# Mutations in a nanobody against bacterial phosphopantetheine adenylyltransferase

Target, bacterial phosphopantetheine adenylyltransferase: MVSKQKEHVRTIAVYPGSFDPIHNGHIDVVRRSVQLFDEVIVAVTYNPHKDSALFTPDERVEMIHEVVQDLEPRARVDKFSGLTVDYCERIGARVIIRSLRAVTDFDYELQMANMNKQMRPGVETIFLPANPKLFFTASRLIKEVAGYGQRVPDLVPESVMNRLRRKLRIE

Starting nanobody, numbered sequentially rather than by an antibody scheme: QLQLVESGGGLVQAGGSMRLSCAASGSISGFPMGWHRQAPGKQRELVAAIVNSVTQYDDSVKGRFTISRDNTKNTVYLQMNSLKVEDTAVYYCARLGEDQDDDDWFWGQGTQVTVSS

Backbone model:
Amino acid sequence: MVSKQKEHVRTIAVYPGSFDPIHNGHIDVVRRSVQLFDEVIVAVTYNPHKDSALFTPDERVEMIHEVVQDLEPRARVDKFSGLTVDYCERIGARVIIRSLRAVTDFDYELQMANMNKQMRPGVETIFLPANPKLFFTASRLIKEVAGYGQRVPDLVPESVMNRLRRKLRIE
Amino acid sequence: QLQLVESGGGLVQAGGSMRLSCAASGSISGFPMGWHRQAPGKQRELVAAIVNSVTQYDDSVKGRFTISRDNTKNTVYLQMNSLKVEDTAVYYCARLGEDQDDDDWFWGQGTQVTVSS
Repeated sequence: MVSKQKEHVRTIAVYPGSFDPIHNGHIDVVRRSVQLFDEVIVAVTYNPHKDSALFTPDERVEMIHEVVQDLEPRARVDKFSGLTVDYCERIGARVIIRSLRAVTDFDYELQMANMNKQMRPGVETIFLPANPKLFFTASRLIKEVAGYGQRVPDLVPESVMNRLRRKLRIE
Repeated sequence: QLQLVESGGGLVQAGGSMRLSCAASGSISGFPMGWHRQAPGKQRELVAAIVNSVTQYDDSVKGRFTISRDNTKNTVYLQMNSLKVEDTAVYYCARLGEDQDDDDWFWGQGTQVTVSS
């Protein structure tokens, strides 16, 4: 008879975001996260009642696959709507990954992490500080700069740049 | 698009009470809702938040303010007691967003609360 010994619990972490588009700041977090967890789900969040995104949810999933495929199957890609903690409960994830960058309102993130913990005590939020070279990265800024026809070569992979140029009709 | 309309603001003496209401044009069930305030010359700050029955408060209002919701009326409330001059601000209702890179928040137009000494 096998005794009641502690078994390694497979730890699934969720990295949620719009990823519109995914950028090098996000990819850095994913690469570091797969070293810490058994599985990292890069999860595209979307609001079916607010369609302001440049890329559709499916396009964003495809773009993420293209840039993290060397980390699969440990990095996986999904999409969901609704509360991140409800998604975590549905798929058995115990960790929400958030990054700390220049755009981060940490007081807000702390309050939301506390609220999430109250709603689902089995789900923890962790914060990863951004790589200093990527600290000021944001998808909104990337879209704005690209929309004026300027290149952003150090902030996104070439595949993402190509999709941006096609979506914005820039050669 | 979801619209949020605040009401109930106005002038009140310090130590008094006031109740703010936020009517939503669509369902708010299952979404985090919050009240923010912005005093003159200050950044907008989260005052209280609610998801389902779970609430969170800024330390400056704990014990004095109570957030609540009525999902059948798509309405969020902020009961403000023991008001201080420091509580003077424009109060905004919001459906709270989770995305760091994009704005997925919905905001009301705000209602002025003025607390006189």

All structures and changes in binding described here were computed, not measured.

Design 1. The first mutation was Val51 to Thr in the nanobody's CDR2, where the valine lay against target Leu83, Met115 and Met119. The variant scored below the starting design and could not be placed reliably on the target. Threonine has nearly the shape of valine, so the likely cost was bringing a hydroxyl into a hydrophobic patch.

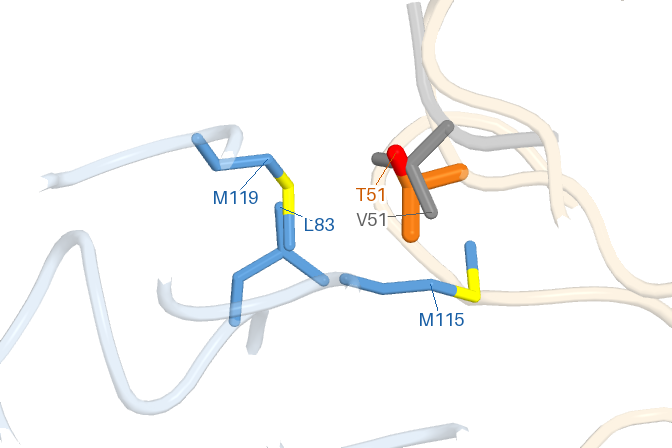
Val51 to Thr beside target Leu83, Met115 and Met119, with the old side chain gray, the new one orange and target residues blue. Each close-up shows one of several predicted models, with close polar atoms joined by dashes; the text goes by what most predictions agree on, which may be fewer bonds.

Design 2. In CDR3, Asp101 was mutated to Leu. The aspartate formed a salt bridge with target Arg101, hydrogen-bonded to His26 and rested against Ser139. The result was expected to be a weaker binder than the starting design. Its binding mode was uncertain, but leucine can make neither polar interaction, which probably accounted for the drop.

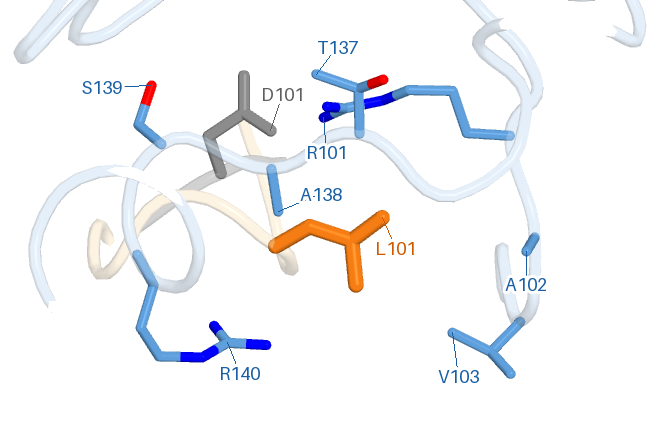
Asp101 to Leu, with target Arg101, Val103, Ser139 and Arg140.

Design 3. Glu98 to Gly removed a CDR3 side chain that hydrogen-bonded to target Thr84, at a position whose backbone bonded to target Arg98. This was predicted to be highly damaging relative to the starting design, and no dependable complex emerged. Besides giving up the Thr84 bond, glycine may have made the loop too flexible to hold its backbone in place.

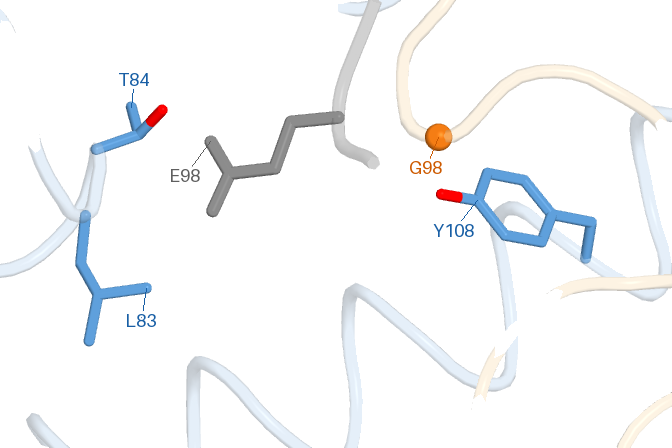
Glu98 to Gly, with target Leu83, Thr84 and Tyr108.

Design 4. Three mutations came together: Pro32 to Phe in CDR1, Val51 to Leu and Asp101 to Val. The proline touched target Leu83 and Met112, Val51 sat on the adjoining hydrophobic patch, and Asp101 engaged target His26 and Arg101. The combination scored far below the starting design and had no well-defined placement. Larger side chains may have crowded the patch while the salt bridge was lost, but the effects could not be separated.

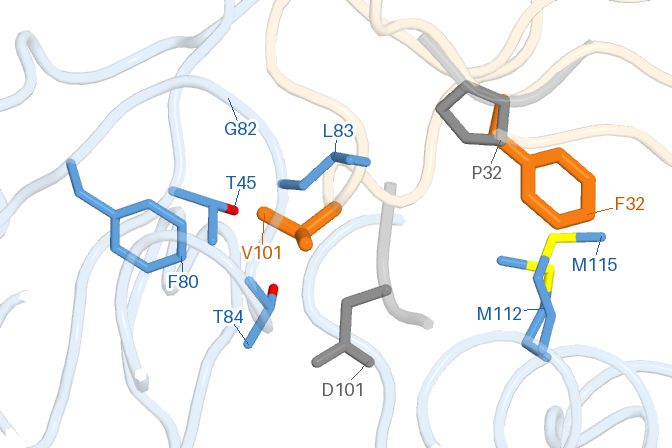
Asp101 to Val and Pro32 to Phe, overlaid on the earlier design's pose, with target Leu83, Thr84, Met112 and Met115.

Design 5. This design combined Gly30 to Trp, Asp99 to Ser and Gln100 to Thr. Gly30 only grazed target Leu83, whereas Asp99 lay against target Gly17 and Ser18, bonding to the latter's backbone and side chain. Gln100 contacted target Arg98 and hydrogen-bonded to Ser99 and Glu109. The set was predicted to be damaging compared with the starting design. The modelled complex was unreliable, though the shorter side chains at 99 and 100 plausibly fell short of their polar partners.

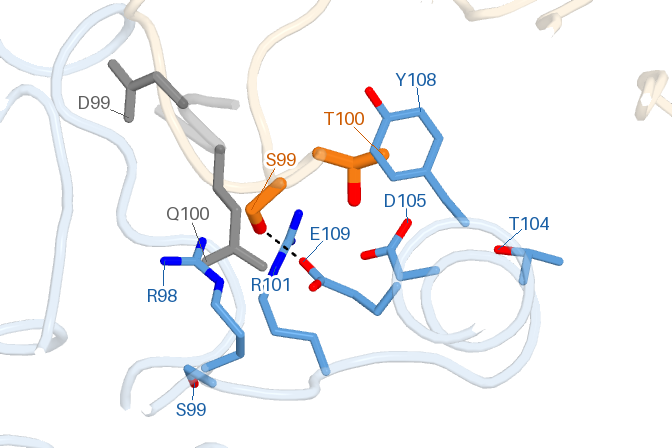
Gln100 to Thr and Asp99 to Ser, with target Arg98, Ser99, Tyr108 and Glu109.

Design 6. The mutations were Gln56 to Leu, Gln100 to Ile and Phe106 to Tyr. Gln56 lay along target Asn114 and Met115 and hydrogen-bonded to Gln118, Gln100 bonded to target Ser99 and Glu109, and Phe106 touched target Lys50. The design scored below the starting one, with no clear position on the target. Replacing two amides with hydrocarbon removed their hydrogen-bonding groups, a reasonable explanation that did not exclude an effect of the tyrosine.

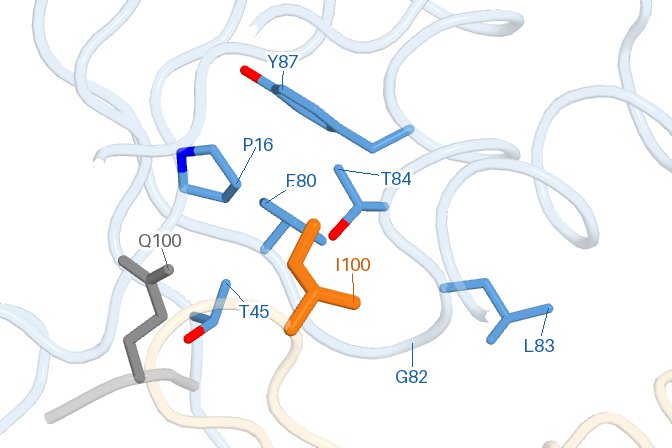
Gln100 to Ile, overlaid on the earlier design's pose, with target Pro16, Thr45, Leu83 and Thr84.

Design 7. Gly97 to Tyr put a large ring on a CDR3 residue whose backbone hydrogen-bonded to target Tyr108. The mutation was predicted to be tolerated, scoring about level with the starting design, and was not carried forward. The backbone bond persisted, and binder Gln100 gained a contact with target Ser99. The ring found no steady partner, which suggested that this position contributed mainly through its backbone.

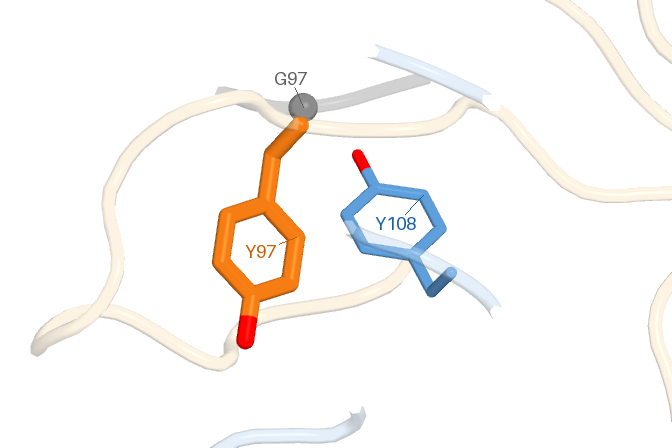
Gly97 to Tyr, with target Tyr108.

Design 8. Glu98 to Arg reversed the charge of the side chain that bonded to target Thr84. This variant was expected to be a much weaker binder than the starting design. No trustworthy arrangement of the two proteins was found. Arginine cannot accept a hydrogen bond as glutamate does, and its charge may have been unwelcome near the target's own Arg98.

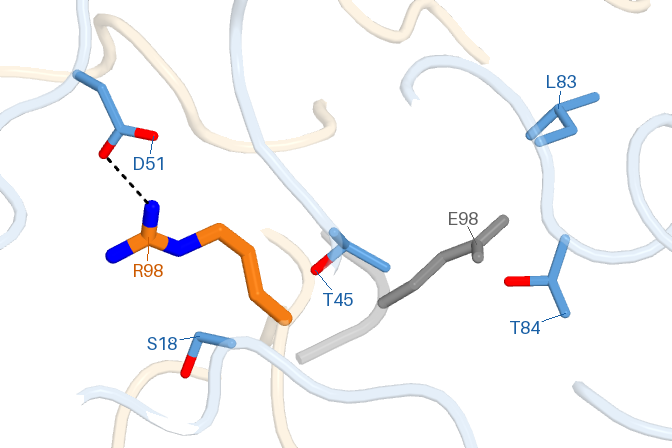
Glu98 to Arg, with target Thr45, Leu83 and Thr84.

Design 9. Phe31 to Tyr in CDR1 was paired with Asp58 to Arg in CDR2. Phe31 had no lasting contact with the target, and Asp58 only brushed target Gln111. The pair scored above the starting design and became the best design so far. Arg58 formed a salt bridge with target Asp107, while Tyr31 lightly touched target Asn47 and His49. Elsewhere, binder Glu98 gained a salt bridge with target Arg98, and binder Gln56 lost its bond to Gln118. Binder Gln100 moved a hydrogen bond from the backbone of target Ser99 to that of Asp105 and met Tyr108. Turning a negative charge positive near Asp107 was the likeliest benefit, although neither mutation was tested alone.

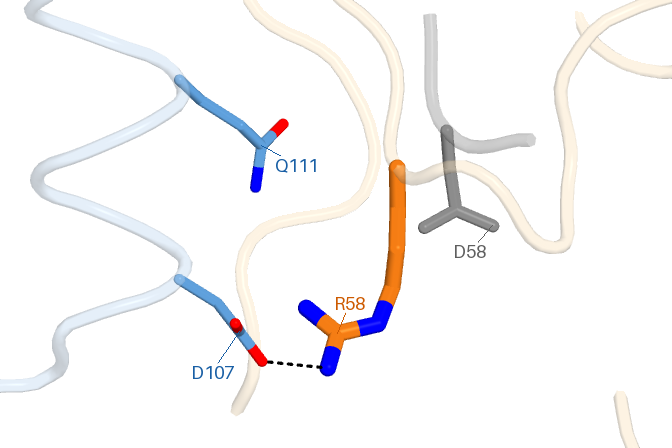
Asp58 to Arg, with target Asp107 and Gln111.

Design 10. Gly30 to Arg, Glu98 to Arg and Trp105 to Arg were added to design 9. There, Gly30 skimmed target Leu83 and Trp105 leaned on target Tyr108, while Glu98 touched target Pro16 and Thr45, bonded to Thr84 and paired with Arg98. The combination was predicted to be advantageous, and all three mutations were carried forward. Arg30 still only skimmed Leu83, and Arg105 kept the Tyr108 contact. Binder Arg98 retained its backbone bond and the Thr45 contact, but now bonded to the backbone of target Gly82 instead of to Thr84. Binder Gln100 returned to the Ser99 backbone, and Asp101 gained a bond to target His23. The contacts did not single out a cause, and given design 8, the gain was no proof that arginine suited position 98.

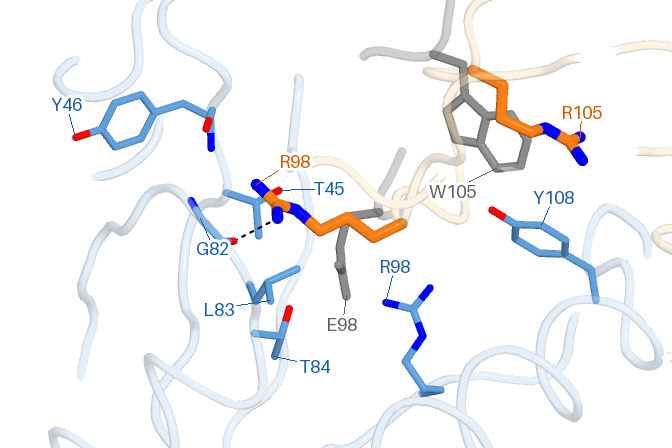
Glu98 to Arg and Trp105 to Arg, with target Thr45, Gly82, Thr84, Arg98 and Tyr108.

Design 11. Asp99 to Ser was next made alone, at a residue that rested on target Ser18 and hydrogen-bonded to its backbone. It scored far below design 10, the best design so far. The serine touched target Gly17 and bonded to the Ser18 side chain, but the bond to the backbone disappeared, as did the contact of binder Leu46 with target Tyr108. A short, neutral hydroxyl was probably a poor substitute for a carboxylate against this loop.

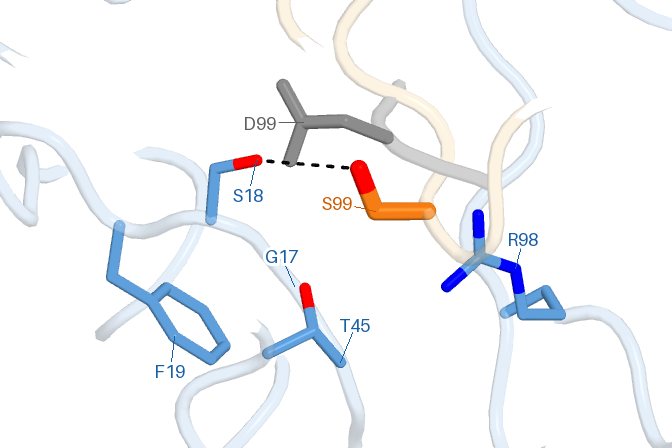
Asp99 to Ser, with target Gly17, Ser18 and Phe19.

Design 12. This design carried Arg58 to Lys, Gln100 to Trp and Asp101 to Ser. Arg58 had paired with target Asp107, Gln100 had bonded to target Ser99 and Glu109, and Asp101 had made polar contacts with target His23, His26, Arg101, Ser139 and Arg140. The variant was expected to be a far weaker binder than design 10. The nanobody shifted on the target, Lys58 made no salt bridge, and Ser101 had only glancing contacts. Trp100 settled against target Arg98, Tyr108, Met112 and Asn116, while binder Arg98 lost its hydrogen bonds. The new packing apparently could not repay the loss of so much polar complementarity.

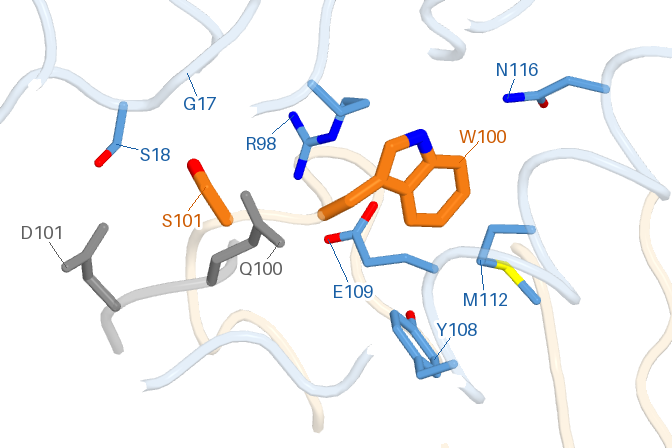
Gln100 to Trp and Asp101 to Ser, with the old binder overlaid on the new pose and target Ser18, Arg98, Tyr108, Glu109 and Met112 shown.

Design 13. Arg105 to Val shortened the CDR3 side chain that lay on target Tyr108. Against the best design so far, this was predicted to be severely damaging, and the complex could not be modelled with confidence. Tryptophan and arginine both extend a flat group that can rest on an aromatic ring. Valine, short and branched, probably could not reach it.

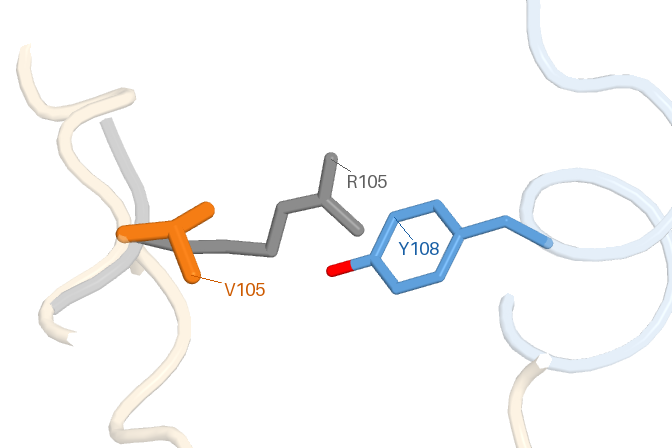
Arg105 to Val, overlaid on the earlier design's pose, with target Tyr108.

Design 14. Pro32 to Tyr was combined with Asp101 to Leu. The proline touched target Leu83, and the aspartate held its network around target His23, His26 and Arg101. The design scored far below design 10. Tyr32 spread across target Leu83, Met112, Met115 and Met119 and hydrogen-bonded to Asn116, but Leu101 hardly engaged the target. Binder Leu46 also lost its Tyr108 contact and its backbone bond to Gln111. In line with design 2, losing the aspartate was the likely problem, while the tyrosine's own effect remained unknown.

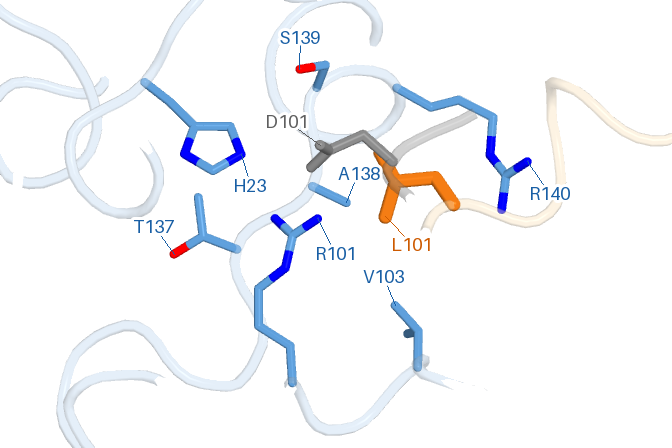
Asp101 to Leu, with target His23, Arg101, Val103, Ala138 and Ser139.

Design 15. Binder Arg98 was mutated back to Glu. The arginine had touched target Thr45 and bonded to the Gly82 backbone. The result was expected to be a stronger binder than design 10, and the mutation was kept. Glutamate restored the hydrogen bond to target Thr84 and preserved the backbone bond to target Arg98. Together with designs 3 and 8, this suggested that an acid suited the site and that design 10 had improved despite its arginine here.

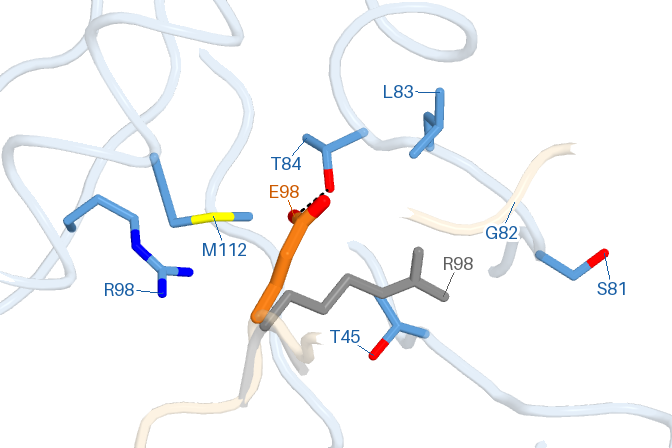
Arg98 to Glu, with target Thr45, Gly82, Thr84 and Arg98.

Design 15 was the best overall, scoring far above the starting design with a confidently predicted interface. It carried Gly30 to Arg, Phe31 to Tyr, Asp58 to Arg and Trp105 to Arg.

Final sequence: QLQLVESGGGLVQAGGSMRLSCAASGSISRYPMGWHRQAPGKQRELVAAIVNSVTQYRDSVKGRFTISRDNTKNTVYLQMNSLKVEDTAVYYCARLGEDQDDDDRFWGQGTQVTVSS

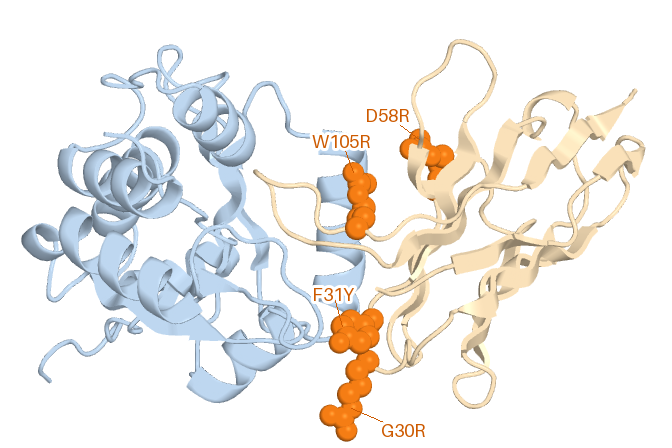
The final complex, with the target pale blue, the binder pale orange and side chains that differ from the start as orange spheres.

For this target, the predictions favored a polar, acidic CDR3. Glu98 faced target Thr84, Asp99 held the Ser18 backbone, and Asp101 engaged His23, His26 and Arg101. Replacing any of these acids alone was predicted to weaken binding. Gln100 appeared well matched to target Ser99 and Glu109, though it was only changed alongside other residues, and position 97 accepted either glycine or tyrosine.

Around that core, the predictions favored a hydrophobic valine at 51 against target Leu83, Met115 and Met119, and a long side chain with a flat end at 105 against Tyr108. Arginine at 58, opposite target Asp107, also looked useful, but its effect was not separated from that of Tyr31, nor was the gain from Arg105 separated from that of Arg30. The changes to avoid were adding polarity at 51, shortening 105, and trading the CDR3 acids for neutral or positive residues, even when new packing appeared elsewhere.